Edits to an antibody Fv designed against orotidine 5'-phosphate decarboxylase

The starting design is an antibody Fv whose heavy and light variable domains sit across the strands and loops of orotidine 5'-phosphate decarboxylase, or what may be one domain of it. All structures and binding outcomes described here come from prediction, and none has been measured.

The target sequence: MDNVSFGDIRYNAALGAFEARVDIARNGRTFRYPCRMNGPLDMNASDVRAGLARHAMRMSDSGDLRSVI

The starting design: VH: EVQLVESGGDLVKPGGSLKLSCAASGFTFSSYAMSWVRQTPDKRLEWVATIRDSGGSTYYPDTVKGRFTISRDNAKNTLYLQMSSLKSEDTAMYYCTRYAITDDSAPGEMVYWGQGTSVTVSS VL: NIMMTQSPSSLAVSAGEKVTMNCKSSQSLSESENSPNLLAWYQQKPGQSPKLLIYWADYRYSGVPDRFTGSGSGTDFTLTISSVQTEDLAVYYCHQSYDSTSQTFGGGTKLEIK

A model of the two together, with the target as the first chain:
Amino acid sequence: MDNVSFGDIRYNAALGAFEARVDIARNGRTFRYPCRMNGPLDMNASDVRAGLARHAMRMSDSGDLRSVI
Amino acid sequence: EVQLVESGGDLVKPGGSLKLSCAASGFTFSSYAMSWVRQTPDKRLEWVATIRDSGGSTYYPDTVKGRFTISRDNAKNTLYLQMSSLKSEDTAMYYCTRYAITDDSAPGEMVYWGQGTSVTVSS
Amino acid sequence: NIMMTQSPSSLAVSAGEKVTMNCKSSQSLSESENSPNLLAWYQQKPGQSPKLLIYWADYRYSGVPDRFTGSGSGTDFTLTISSVQTEDLAVYYCHQSYDSTSQTFGGGTKLEIK
Repeated sequence: MDNVSFGDIRYNAALGAFEARVDIARNGRTFRYPCRMNGPLDMNASDVRAGLARHAMRMSDSGDLRSVI
Repeated sequence: EVQLVESGGDLVKPGGSLKLSCAASGFTFSSYAMSWVRQTPDKRLEWVATIRDSGGSTYYPDTVKGRFTISRDNAKNTLYLQMSSLKSEDTAMYYCTRYAITDDSAPGEMVYWGQGTSVTVSS
Repeated sequence: NIMMTQSPSSLAVSAGEKVTMNCKSSQSLSESENSPNLLAWYQQKPGQSPKLLIYWADYRYSGVPDRFTGSGSGTDFTLTISSVQTEDLAVYYCHQSYDSTSQTFGGGTKLEIK
């Protein structure tokens, strides 16, 4: 099973989006994806993390982007 | 196919005004933040303005703040830059740019650029 | 404003050689060690608009050849071309979006092929 963890989340004020590196640990390897979640600054933190994780999972499934730590 | 086509560049006198347009196609225009970036004759790139997808928030560097206004008409898929109190240092090629969004790679960066429209401010 | 200083301003190399160019920011482009570095590299070939090569310091944009590698963190960043091709003749710009409300570009590095 993949383990998902989050780097520090920042807010991009000009774009109205949360940004973070999201790690997916898979079979002893960790892949770090550049993720984004559109939403207002006061958006619920668990919803922000859920959206960032979904973005990471989509990139992981596509195989187009990756970063190996 | 994403296309961004700028128009409205011209020769104007210092103190003059000019309105640039950027016609967008090949994507859902209302879902994307947009920017103007200019390239001066010495080949330096300068960010000029950013507008959110809804048009509700705009941002400018101090060099153009109060003189330039970015706007958008989402019904017409068009981005605008209204320029006033033009100075010789505003002489540049003006590019229309589109940011990445959710499901795109390159968060926070301008992934599509138009061909530019030339503005010359000269007496 | 965050100042972005690129070096060298220009260089000329033969095809097949390795090229390294640098970008320095006047302040950190990362909020913490676990935050992204909001530094990008753009390539502008003669007569063309800029195009994105690298974002968040070390992520290669889609379609960019493997010979382009971004690295660095904090205030010091590097673009490396491992084996320069003739089509790599361009000016290379670094860009910061760390302050998204006051974005800035470096002055550029012009790469020429002998």

Residues are numbered sequentially along each chain, not by an antibody scheme. The target loop from Ala13 to Leu15 is held by heavy Arg52, Tyr59 and Tyr99 together with light Ser100. CDR-H3 crosses target Pro34 and Arg36 and reaches Arg58 on a helix. CDR-L1 meets target Asp8 and Arg10, while light Tyr55, Trp56 and Tyr59 gather around target Pro34.

The first mutant combines heavy I101W and P107I with light D58E and Y59H, which in silico should greatly lower affinity. No reliable pose emerges. Heavy Pro107 had rested on target Pro34 and Arg36, and light Tyr59 had touched Pro34 and hydrogen-bonded to the target's Arg32 backbone. Heavy Ile101 only grazed the target, and light Asp58 had no steady contact. Disturbing both sides of Pro34 may be costly, but no single edit can be blamed. The starting design stands.

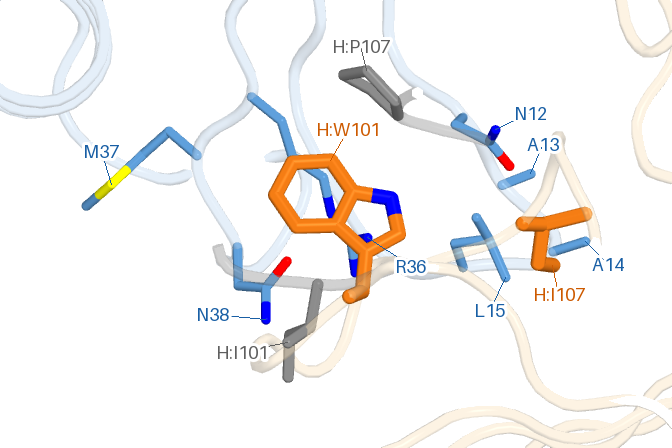
Heavy I101W and P107I are laid onto the earlier pose near target Leu15, Arg36 and Asn38, with old side chains gray, new ones orange and target residues blue. Throughout, dashed lines are the polar contacts of just the one model drawn; the text goes by what most predictions agree on, which may be fewer bonds.

Light D58N, compared with the starting design, is predicted to give equivalent binding. Neither the acid nor its amide makes steady contact from this CDR-L2 position, so the charge appears to matter little. New backbone hydrogen bonds from CDR-L1 to target Arg21 bring no evident benefit, and the edit is set aside.

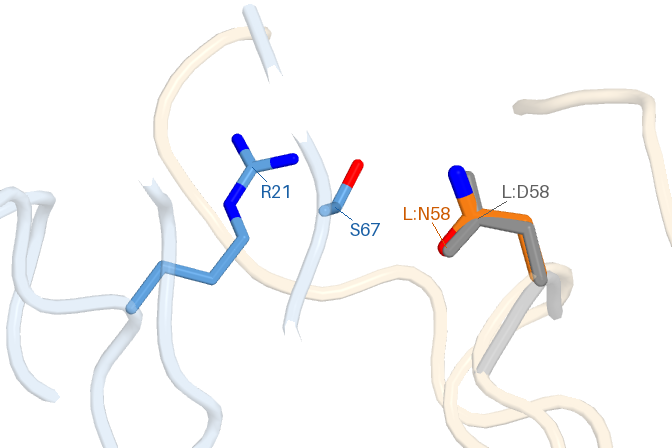
Light D58N is shown with target Arg21 and Ser67.

Heavy S105R is modelled as an affinity-enhancing change. Serine at this CDR-H3 position lay against target Leu65, whereas arginine lies against Asp64, where a long, positive side chain plausibly suits the acid. The loop also resettles: heavy Ala106 gains a backbone hydrogen bond to target Arg36, while heavy Asp103 loses its salt bridge and heavy Pro107 its packing. This mutant becomes the best design so far.

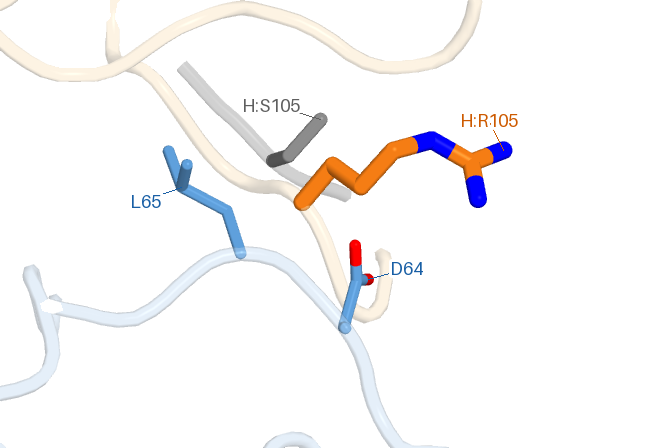
Heavy S105R is shown with target Asp64 and Leu65.

Mutant heavy P107L shows a large loss in predicted affinity. In the best design so far, this proline hydrogen-bonds through its backbone to target Arg36. Leucine instead packs against target Cys35, Arg36 and His55, and the backbone bonds from heavy Asp104 to His55 and heavy Ala106 to Arg36 disappear. Proline restricts backbone rotation, so it may be shaping CDR-H3 in a way that new packing cannot replace. It is retained.

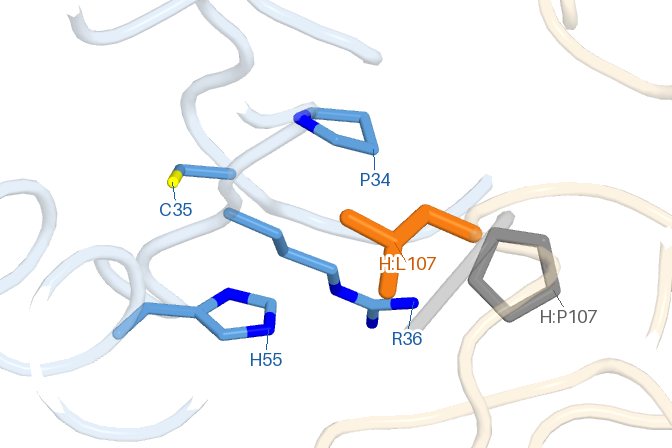
Heavy P107L is shown with target Pro34, Cys35, Arg36 and His55.

In silico, heavy P107E should sharply lower affinity. Glutamate might seem a natural partner for target Arg36, yet it only brushes that residue and Pro34. The proline's backbone bond is lost, as is that from heavy Asp104 to target His55. A hydrophobic and an acidic replacement fare alike, which points again to loop shape, and Pro107 stays.

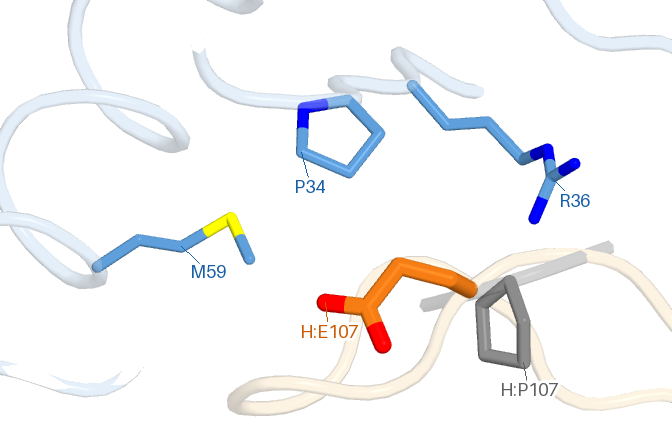
Heavy P107E is shown with target Pro34, Arg36 and Met59.

Heavy I101E, set against the best design so far, produces looser binding in the model. Isoleucine packed on target Arg36, whereas glutamate bonds to it through the backbone and forms no salt bridge. Heavy Ala106 and Pro107 lose their backbone bonds to Arg36, although the proline's packing and the heavy Asp103 salt bridge return. This mixed exchange does not clearly explain the decline. The edit is dropped.

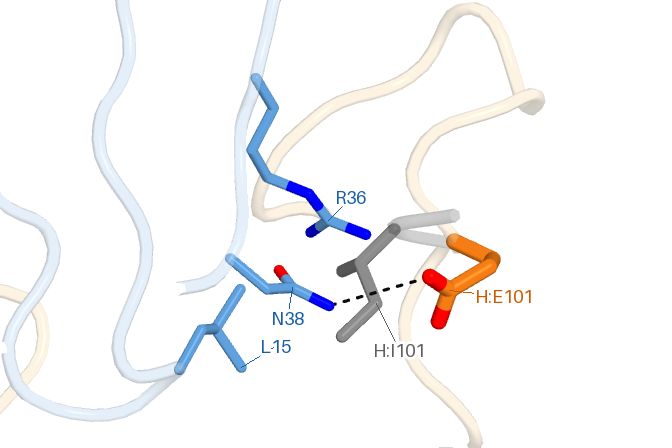
Heavy I101E is shown with target Leu15, Arg36 and Asn38.

Heavy R52Y and A106K with light N34F and Y55S make a strongly affinity-reducing combination in the prediction, which finds no dependable pose. Heavy Arg52 had bonded to the target's Ala13 backbone and heavy Ala106 to Arg36. Light Asn34 had paired backbones with target Asp8, and light Tyr55 had packed on Pro34. With so many parts of the interface altered at once, the cause cannot be located, and none of the edits is kept.

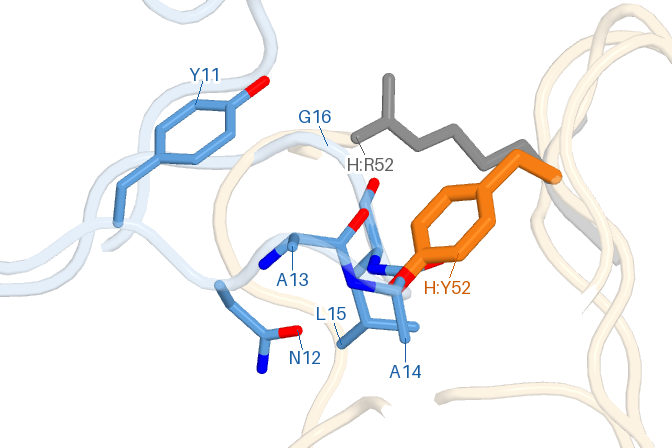
Heavy R52Y is laid onto the earlier pose beside the target stretch from Tyr11 to Gly16.

Mutant light R60H shows no appreciable change in computed affinity. The arginine, in CDR-L2, only skimmed target Leu65, and histidine makes no lasting contact. The position seems peripheral, and the best design so far is unchanged.

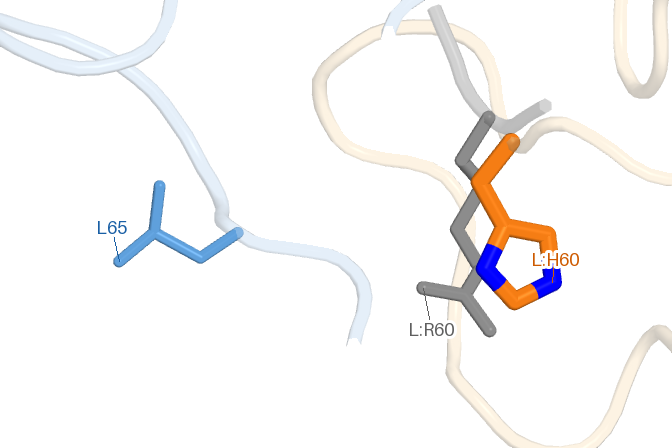
Light R60H is shown with target Leu65.

In silico, light Y55F should raise affinity. This framework residue borders CDR-L2, and as tyrosine it packed on target Pro34 with no hydrogen bond to the target. Phenylalanine keeps that contact and also meets target Leu65, though light Pro36 slips off Arg10. A ring without a hydroxyl probably sits more comfortably between these nonpolar side chains. The edit joins heavy S105R in the best design so far.

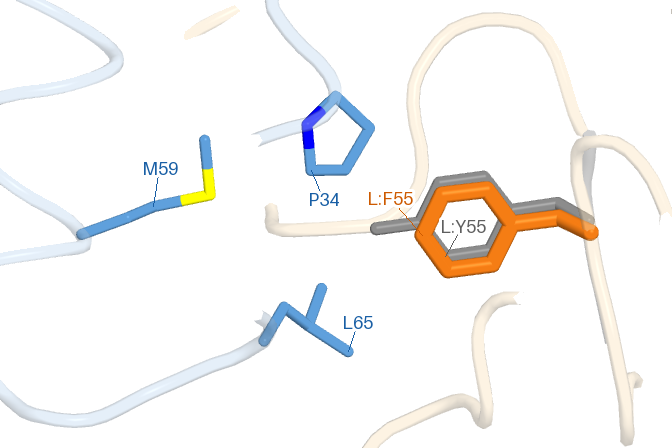
Light Y55F is shown with target Pro34, Met59 and Leu65.

Heavy G108R is predicted to produce much looser binding. The glycine, in CDR-H3, lay just within reach of target Asn12, Leu15, Glu19 and Arg36. Arginine presses against Glu19 and Arg36, bringing its positive charge close to that of Arg36. Light Ser100 meanwhile loses its bond to the target's Ala13 backbone and its packing on Ala14. Crowding and repulsion are both likely causes, and glycine remains.

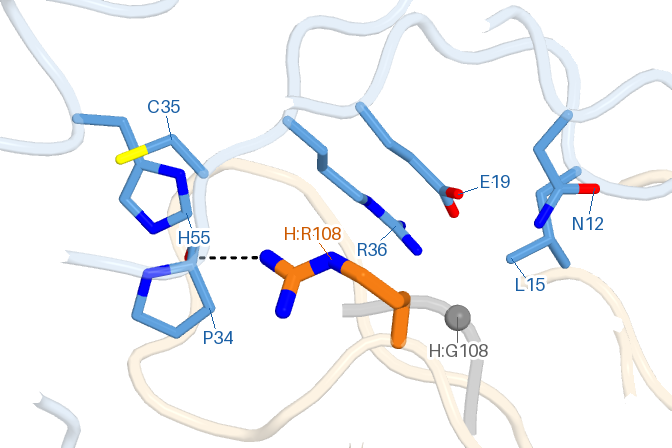
Heavy G108R is shown with target Asn12, Leu15, Glu19 and Arg36.

Heavy Y99V is an affinity-reducing change in the modelled complex. Both residues pack on target Leu15 from the base of CDR-H3, but valine offers less surface. Light Ser100 again loses contacts with target Ala13 and Ala14, suggesting that the large ring helps seat this target loop between the chains. Tyrosine is kept.

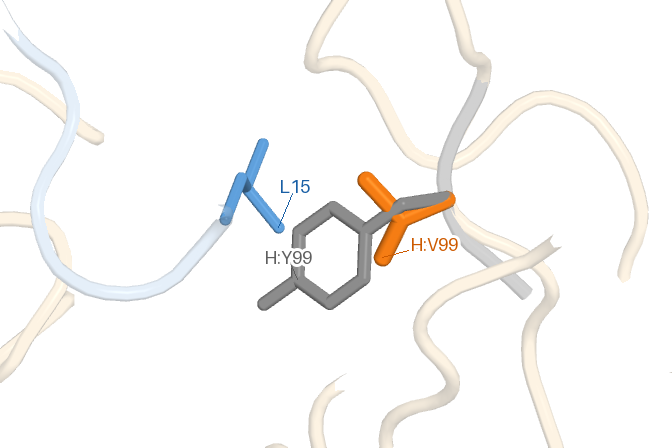
Heavy Y99V is shown with target Leu15.

Mutant heavy I101G leaves predicted affinity about where it was. Removing the side chain reduces the packing on target Arg36 to a glancing touch, while light Thr101 picks up contact with target Ala14. The isoleucine thus appears dispensable, and the earlier decline with glutamate more likely reflects what was added than what was removed. The edit is not adopted here.

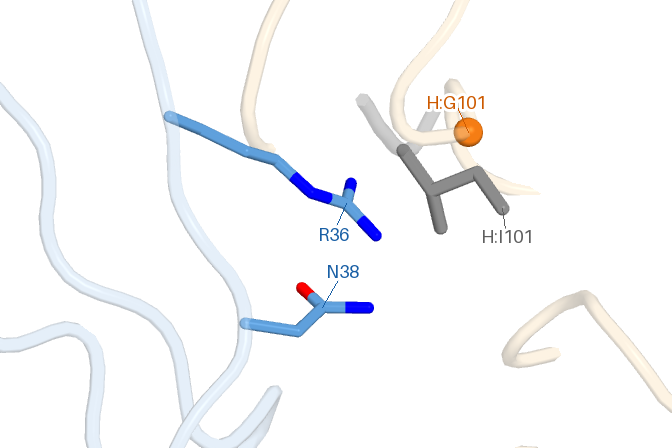
Heavy I101G is shown with target Arg36 and Asn38.

In silico, heavy P107F should lower affinity. Proline, which in the best design so far packs on target Pro34 and Arg36, gives way to a ring that leaves Pro34 and spreads over Leu15, Ala17, Glu19 and Arg36. As with leucine, broader contact does not compensate, consistent with a need for proline's compact, constrained shape. The mutant is discarded.

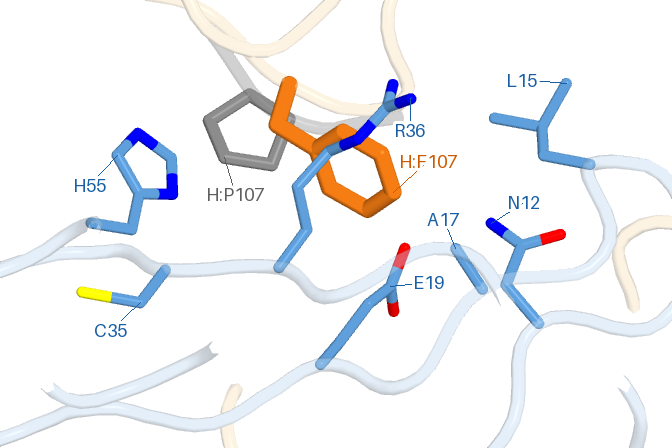
Heavy P107F is shown with target Leu15, Ala17, Glu19 and Arg36.

Light S35T, compared with the best design so far, is computed to bind more loosely. Threonine preserves this CDR-L1 residue's backbone hydrogen bond to target Arg21 and adds packing on Asp8. No contact is lost, so the contacts leave the result unexplained. Serine stays.

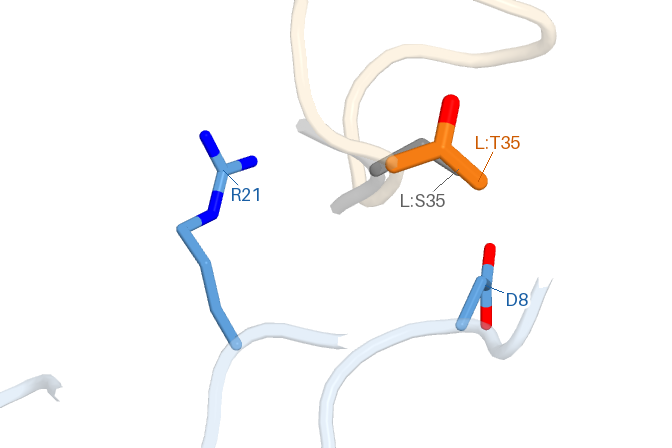
Light S35T is shown with target Asp8 and Arg21.

Light S100I is predicted to be a severely affinity-reducing change, and the complex no longer settles into a trustworthy pose. This CDR-L3 serine hydrogen-bonded to target Asn12 and to the backbone of Ala13 and Ala14. Isoleucine has no hydroxyl to offer and is probably too bulky for so close a polar fit. The edit is rejected.

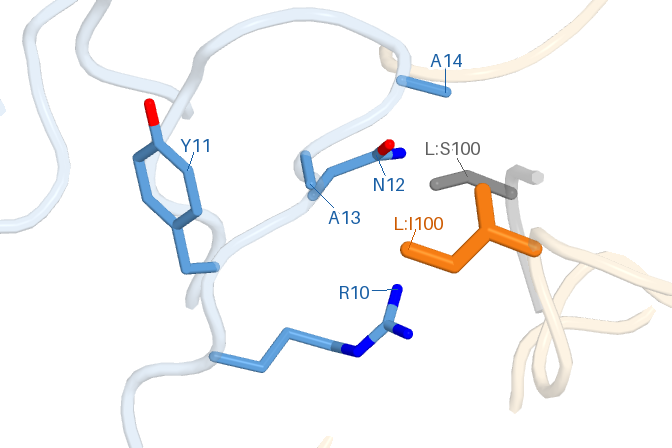
Light S100I is shown with the target stretch from Arg10 to Ala14.

The mutant carrying heavy Y59F and I101G with light E31D and R60Q shows a gain in predicted affinity. Heavy Phe59 gives up the tyrosine's bond to the target's Ala13 backbone but still packs on Ala14. Light Asp31 keeps the salt bridge to target Arg10 with a shorter side chain. Heavy Gly101 only grazes target Arg36, and light Gln60 makes no steady contact. Elsewhere, heavy Arg52 packs on Ala14, light Pro36 returns to Arg10, and heavy Asp103 regains its salt bridge to Arg58. I101G was neutral alone, and the gain cannot be assigned to any one edit. All four are carried forward.

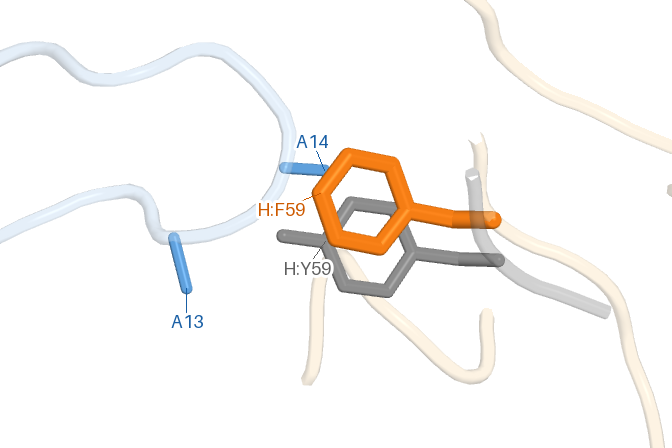
Heavy Y59F is shown with target Ala13 and Ala14.

In silico, heavy D103F together with light S32N, E33K and S100N should lower affinity substantially. Heavy Phe103 replaces the salt bridge to target Arg58 with packing. Light Lys33 loses the backbone bond to target Arg21 and brings a positive charge near it, while light Asn32 keeps the bond to Asp8. Light Asn100 still bonds to target Asn12 and Ala14 but not Ala13, and heavy Arg52 lets go of Ala14. Poorer charge pairing and a looser hold on that loop may both contribute, though the effects cannot be separated. None is kept.

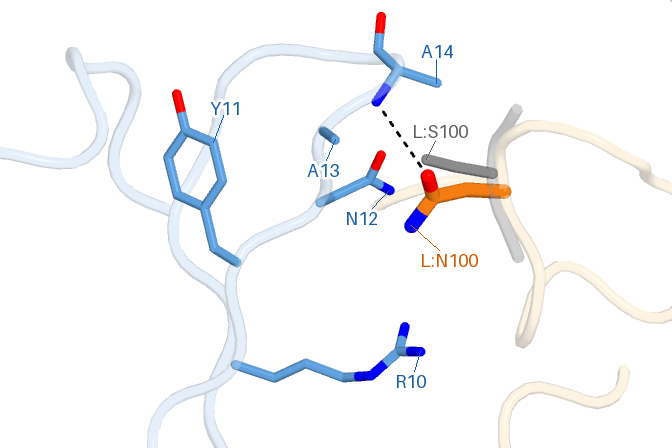
Light S100N is shown with the target stretch from Arg10 to Ala14.

Heavy S57N is predicted to give binding equivalent to the best design so far. Neither side chain engages the target steadily from this CDR-H2 position, which likely explains the indifference. The edit is not retained.

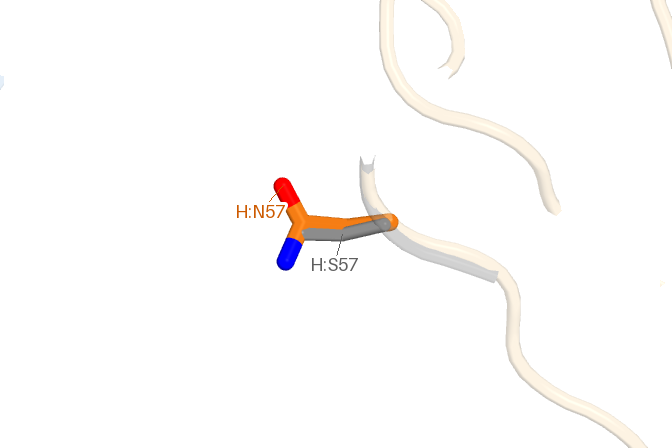
Heavy S57N is shown with no target residue close enough to be drawn.

The best design overall carries heavy Y59F, I101G and S105R with light E31D, Y55F and R60Q. It is predicted to bind far better than the starting design, through a confidently modelled interface in which heavy Arg105 forms a salt bridge with target Asp64.

The final design: VH: EVQLVESGGDLVKPGGSLKLSCAASGFTFSSYAMSWVRQTPDKRLEWVATIRDSGGSTFYPDTVKGRFTISRDNAKNTLYLQMSSLKSEDTAMYYCTRYAGTDDRAPGEMVYWGQGTSVTVSS VL: NIMMTQSPSSLAVSAGEKVTMNCKSSQSLSDSENSPNLLAWYQQKPGQSPKLLIFWADYQYSGVPDRFTGSGSGTDFTLTISSVQTEDLAVYYCHQSYDSTSQTFGGGTKLEIK

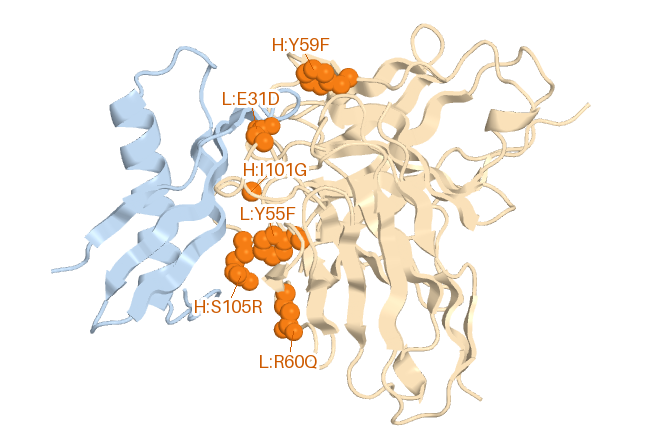
The whole final complex is shown with the target pale blue, the binder pale orange and side chains that differ from the start as orange spheres.

The predictions favor a binder that holds the target's Asn12 to Leu15 loop with a small hydrogen-bonding serine at light 100 and a large ring at heavy 99, supported by heavy Arg52 and Phe59. Around target Pro34 they favor aromatic packing, with phenylalanine at light 55 beside light Trp56 and Tyr59. Across target Arg36, CDR-H3 does best with proline at heavy 107 and glycine at heavy 108. Complementary charges complete the interface: heavy Arg105 faces target Asp64, heavy Asp103 faces Arg58, and an acid at light 31 faces Arg10, although only the first was tested alone.

The predictions disfavor replacing heavy Pro107, placing a bulky positive side chain at heavy 108 or glutamate at heavy 101, and shrinking heavy Tyr99. They also count against β-branched replacements for the serines at light 35 and 100. Heavy 57 and light 58 and 60 tolerate the edits tried. For this target, preserving loop shape and close polar fits appears to matter more than adding contact.